User: The target is a bacterial zinc finger DksA/TraR C4-type domain-containing protein.

Target sequence: MNVDLTHFQDRIETELMRLNESLAQATTDSGAVILDQSSVGRLSRMDAMQQQAMAQGMRERLLLDKRRLQFALARIEAGTFGQCCQCDADIGVERLEIDPSAVFCFDCMVERGKE

Starting minibinder: KKKKKKKKLKKKFRYFRRRFRRAAQRLFLRFLYNGDPDAINQYREFSRRFRIIARRFLEELQQ

Predicted starting complex, target first:
């Protein structure tokens, strides 16, 4: 168990606030591109469609990051933060400082990646 | 006697904890890839139940 749970909780909540702002911006960008599609010629419309697809991909990535952080908060509440979800190993403070949403230890991550 | 009872209780708790971890992994993957809000709510409920049961195990181990 990591003794700095308040530190990680505060950091995760701050990152969630930033993600929510980024998600709001990504949604706005997707909407704006739709309007341009109705007003422009064929080549400009293809560029707009590509831009909309990139914005949608970014939104999906941000949603995934948000879900990882939401689960990390639930793990802090449950008293399991920093423990691997698959085995009994600790994830390690050094790795949690880089990625507080980590749920697998290094060995389990490698094992799951080989599938 | 008392030592044997505690050993059996610790074994029972390790089994229960392993089951909780398997369920937690399943709920994590459901939430992450399917976006299922029920998964994180189920995790919170299951974790609450786990904490209650784990507290009982700890109290019994102390006496």
């Amino acid at each position: 168990m990591n003794v700095d749970l308040t530190h990680f909780q505060d950091r995760i909540e701050t990152e969630l606030m930033r993600l929510n702002e980024s998600l709001a911006q990504a949604t706005t960008d997707s909407g704006a591109v739709i309007l341009d599609q109705s007003s422009v010629g064929r080549l400009s419309r293809m560029d707009a469609m590509q831009q909309q697809a990139m914005a949608q991909g970014m939104r999906e990535r941000l949603l995934l990051d948000k879900r990882r952080l939401q689960f990390a908060l639930a793990r802090i509440e449950a008293g399991t933060f920093g423990q691997c979800c698959q085995c009994d190993a600790d994830i390690g403070v050094e790795r949690l400082e880089i990625d507080p949403s980590a749920v697998f230890c290094f060995d389990c991550m490698v094992e799951r990646g080989k599938e | 006697k008392k030592k044997k009872k505690k050993k059996k209780l610790k074994k029972k708790f390790r089994y229960f904890r392993r089951r909780f971890r398997r369920a937690a992994q399943r709920l994590f993957l459901r939430f992450l890839y399917n976006g299922d809000p029920d998964a994180i709510n189920q995790y919170r409920e299951f974790s609450r139940r786990f904490r209650i049961i784990a507290r009982r195990f700890l109290e019994e181990l102390q006496q």

Advisor: Every structure and outcome here is predicted by computer, and none is measured.

User: With the starting binder as the template, what do R21V and I40M do?

Advisor: The modelled interface deteriorates. Both edits are in binder helices: R21V trades a positive charge for a small hydrophobic group, and I40M swaps a branched side chain for a flexible one. Neither template nor candidate has a reliable placement on the target, so contacts cannot explain the result.

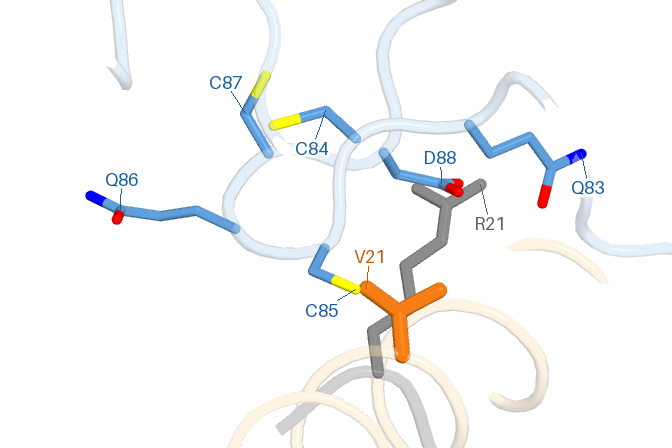
R21V beside target C85, Q86 and D88, with the old side chain gray, the new one orange and target residues blue. The close-ups each come from a single predicted structure, whose polar contacts are dashed; the text goes by what most predictions agree on, which may be fewer bonds.

User: What about L32M with R51H?

Advisor: This pair also makes the modelled interface deteriorate. Binder position 32, in the first helix, stays hydrophobic, while 51, in the second, gets a shorter, mostly neutral side chain. How the binder sits remains uncertain.

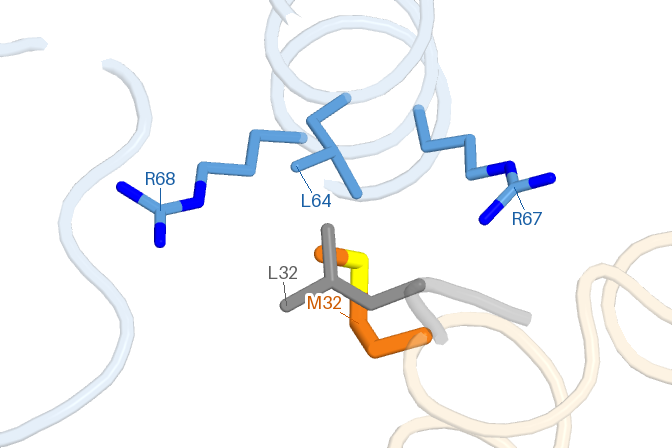
L32M with target L64, R67 and R68.

User: And F31I with I40L?

Advisor: The modelled interface deteriorates. The binder's first helix gives up an aromatic ring, and its second changes only in side-chain branching. There are no trustworthy contacts to say which matters.

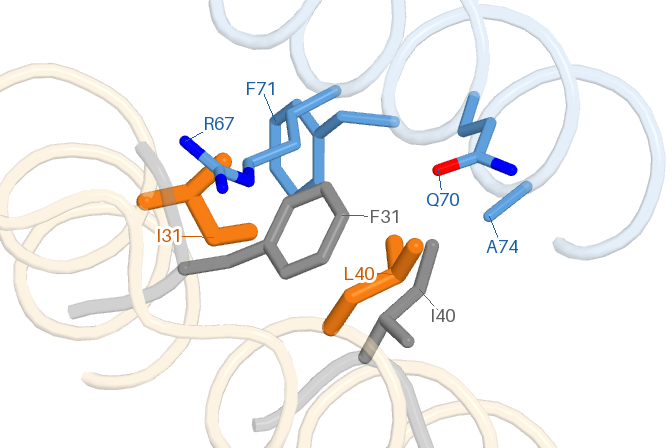
F31I and I40L with target R67, Q70, F71 and A74.

User: How do A24Y and L29D fare?

Advisor: With these, the modelled interface deteriorates. They put a large ring and a negative charge on the binder's first helix. Aspartate tends to destabilize helices, but without a settled pose that is only a possible cause.

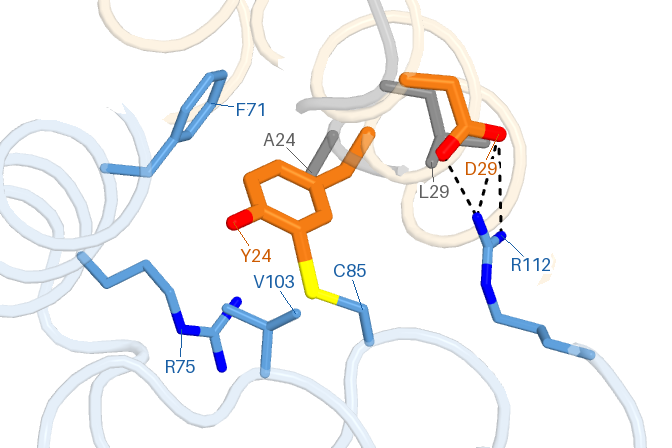
A24Y and L29D with target F71, R75, C85, V103 and R112.

User: Suppose the edits are A24V and F28N.

Advisor: Again the modelled interface deteriorates. Both new residues suit a helix less well than those they replace, and F28N removes a broad hydrophobic surface. The binder's placement is still unresolved.

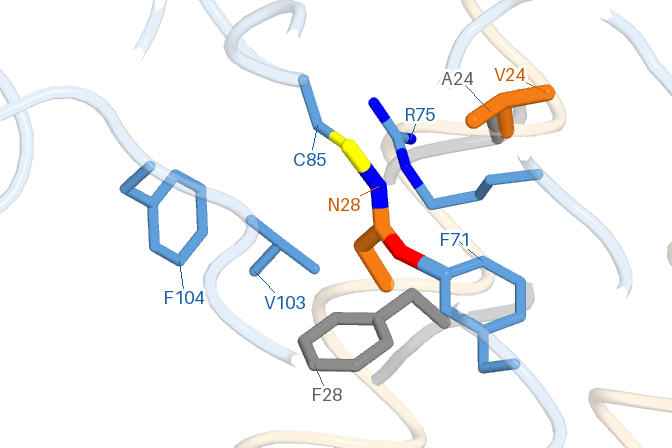
F28N and A24V with target F71, R75, C85, V103 and F104.

User: What happens with R21W and A24L?

Advisor: The modelled interface deteriorates, and the added hydrophobic bulk on the first helix yields no convincing pose. Every replacement of binder A24 so far has been larger and has lost, though always alongside another edit.

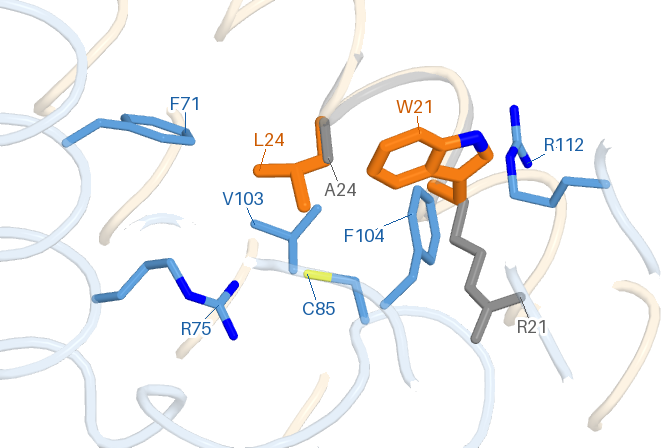
R21W and A24L with target F71, C85, V103 and F104, the old binder laid onto the new pose.

User: Next is F28I with R51M.

Advisor: The result is a deterioration of the modelled interface. One binder helix loses a ring and the other a charge, with no dependable contacts to interpret.

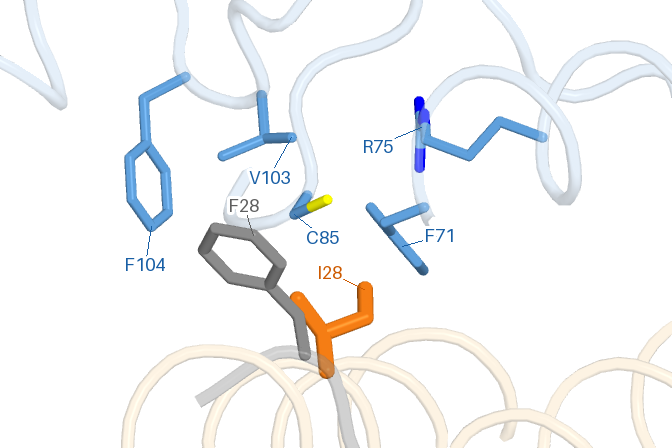
F28I with target F71, C85, V103 and F104.

User: What do L29K and S47H give?

Advisor: They give a modelled interface that deteriorates. The first helix gains a positive charge in an already very basic binder, and the second gains a ring in place of a small hydroxyl. The pose is too doubtful to reveal a cause.

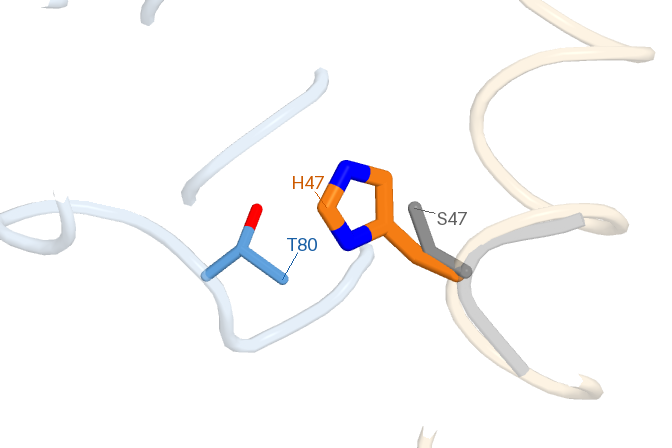
S47H with target T80, the old binder laid onto the new pose.

User: How about R17L and L32F?

Advisor: The modelled interface deteriorates here too. The binder's first helix becomes more hydrophobic, yet finds no definite place on the target.

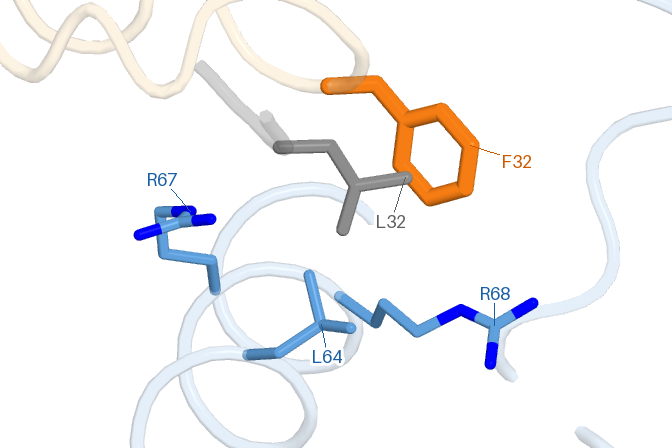
L32F with target L64, R67 and R68.

User: And L32W with G35D?

Advisor: Once more the modelled interface deteriorates. Binder position 32 grows to the largest side chain, and the loop between the helices loses a flexible glycine. Either could interfere, but the docking is too uncertain to tell.

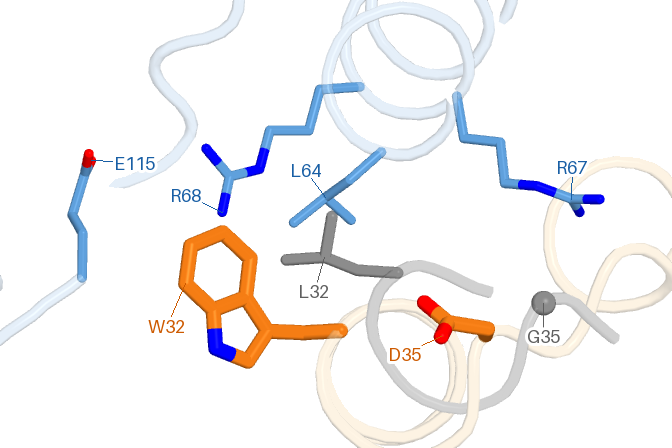
L32W and G35D with target L64, R67, R68 and E115.

User: What comes of Q25F and Y43S?

Advisor: The modelled interface deteriorates. An aromatic ring is added to the binder's first helix and another removed from its second, with no credible pose before or after. The starting binder remains the template.

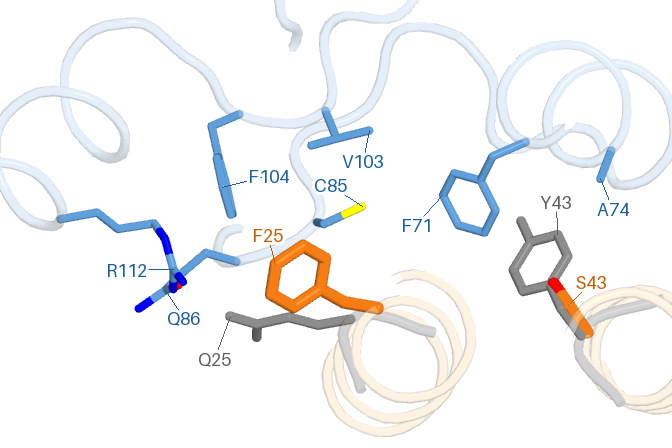
Q25F and Y43S with target F71, A74, C85, Q86 and F104.

User: What is the effect of R21N and L32V?

Advisor: The modelled interface improves, and the binder now has a defined pose. Its N21 hydrogen-bonds to D88 in a target loop. Further along the first helix, V32 rests against target L64, R67 and R68, and its backbone hydrogen-bonds to R67.

Asparagine offers a short polar group that arginine, valine and tryptophan cannot match, and compact valine may fit against the target helix better than leucine, methionine or the aromatics. Both are inferences, and neither edit can be credited alone. This candidate becomes the template.

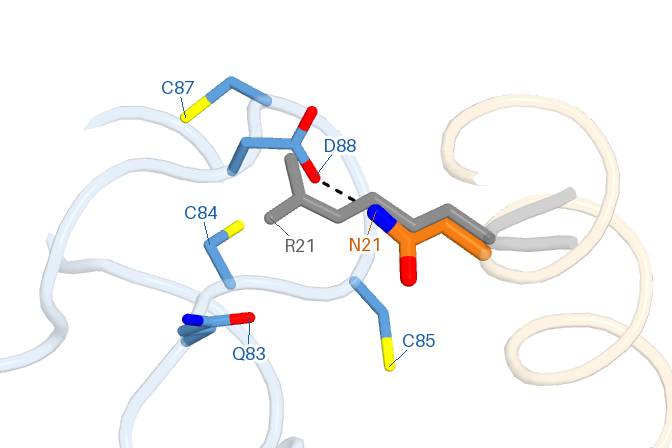
R21N with target Q83, C85 and D88.

User: On that template, what do F20I and F28I do?

Advisor: The modelled interface deteriorates, and the pose becomes unreliable again. In the template, binder F20 touches target T80, while binder F28 lies against target F71 and V103. Isoleucine is still hydrophobic but may lack the reach and flat face of these rings. The template keeps both phenylalanines.

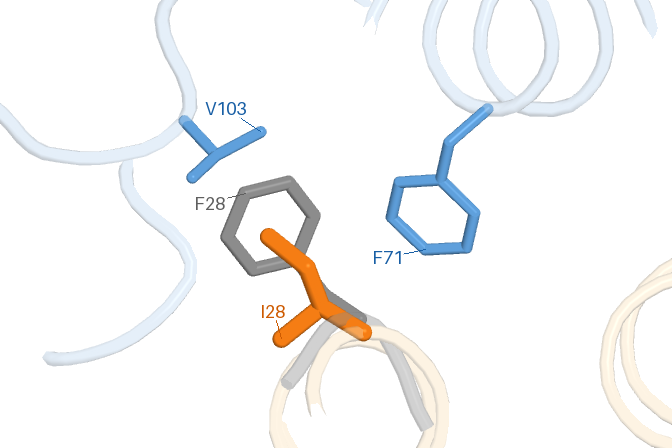
F28I with target F71 and V103.

User: What about R17K with Q25I?

Advisor: The modelled interface improves greatly. Binder R17 only grazes target D88, whereas K17 forms a salt bridge with it. Binder Q25 contacts target F104, and I25 extends that contact to C85 and Q86. On the second helix, the unedited I40 also gains contact with target F71.

Lysine probably places its charge better, and isoleucine plausibly suits the nonpolar surface of target C85 and F104, though their shares cannot be separated. Both edits pass into the template.

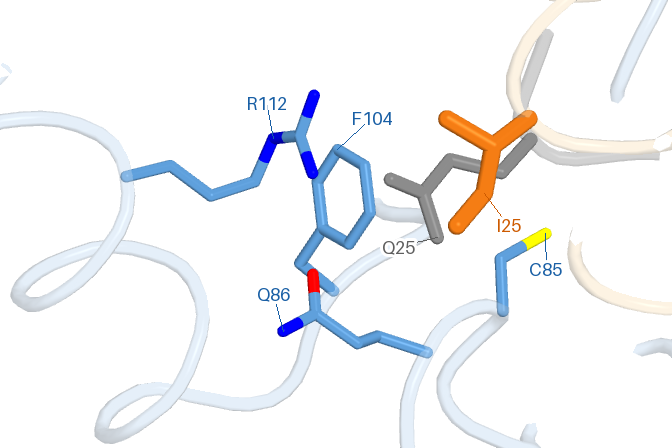
Q25I with target C85, Q86, F104 and R112.

User: How does F28I fare when paired with R44A?

Advisor: The modelled interface deteriorates sharply, leaving no trustworthy pose. The binder loses the F28 ring that meets target F71 and V103, and alanine cannot make R44's salt bridge to target E77. Every candidate replacing F28 has lost, which suggests the ring matters, but it is never changed alone. The template stays as it is.

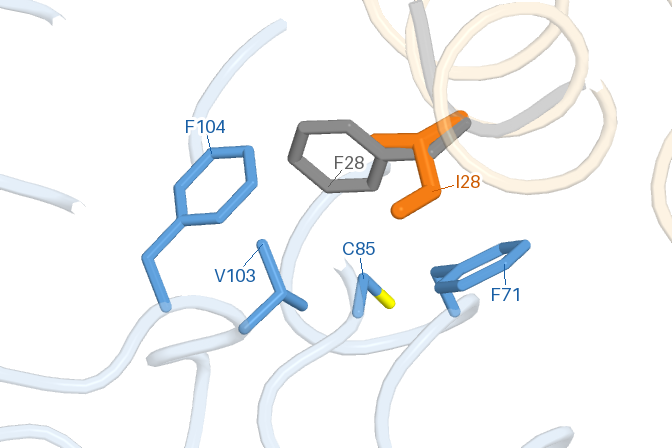
F28I with target F71, C85, V103 and F104.

User: What happens with Y33E and R51N?

Advisor: These edits improve the modelled interface. Binder Y33 leans on target L64, while E33 merely brushes target R67. Binder R51 touches target A78 and hydrogen-bonds to the backbone of E77; the shorter N51 bonds to the backbone of A78 instead.

The contacts do not clearly account for the gain. Making the binder less positive may help beside the target's arginines, but that is conjecture. The template takes both edits.

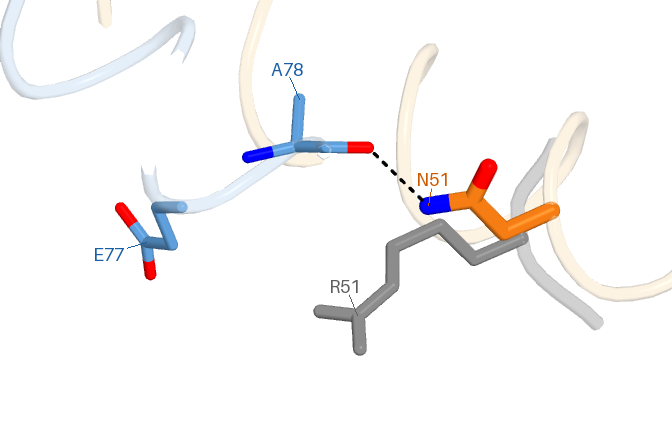
R51N with target E77 and A78.

User: And R22K with Y43W?

Advisor: The modelled interface deteriorates. Binder position 22 makes no lasting target contact with either residue. W43 covers target F71, A74, R75 and A78 just as Y43 does, but it lacks the tyrosine hydroxyl, and the hydrogen bond to target T80 disappears.

The contact of binder I40 with target F71 and the bond from binder N51 to target A78 also go, perhaps because the larger ring shifts the second helix. Y43W is the likelier cause, though it is not tested alone. Neither edit is kept.

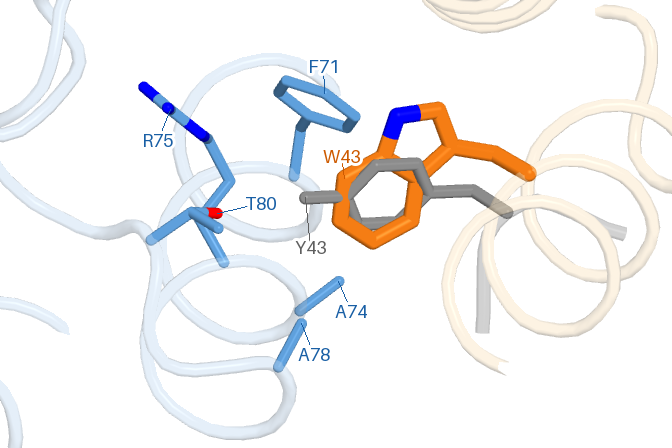
Y43W with target F71, A74, R75, A78 and T80.

User: Which design comes out best overall?

Advisor: It is the template carrying R17K, R21N, Q25I, L32V, Y33E and R51N. Its modelled interface is confidently placed and greatly improved over the start.

Final minibinder: KKKKKKKKLKKKFRYFKRRFNRAAIRLFLRFVENGDPDAINQYREFSRRFNIIARRFLEELQQ

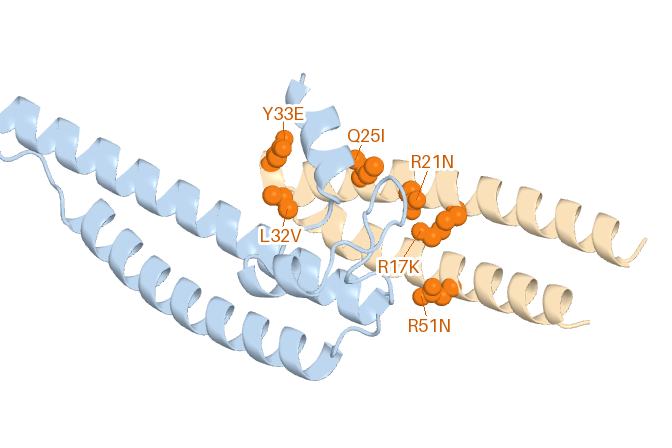
The whole final complex, with the target pale blue, the binder pale orange and side chains that differ from the start as orange spheres.

User: What does this target want from a binder?

Advisor: The predictions favor a hydrophobic center around target F71, met by binder F28, F31, I40 and Y43. F28 also reaches target V103, and tyrosine at 43 combines a ring with a hydrogen bond to target T80. To either side they favor compact, branched side chains: binder I25 against target C85, Q86 and F104, and binder V32 against target L64, R67 and R68. The backbones of binder F31 and V32 both hydrogen-bond to target R67.

Around that center, the predictions favor well-placed polar groups. Target D88 takes a salt bridge from binder K17 and a hydrogen bond from N21, and target E77 pairs with binder R44. Target A78 meets the small binder S47 and offers its backbone to N51.

They weigh against removing the binder's rings at 28, 31 or 43, putting tryptophan at 43, placing bulk at 24 or 32, and dropping the charge at 44. Since every edit comes in a pair, these are predicted tendencies, and the weakest rest on candidates without a settled pose.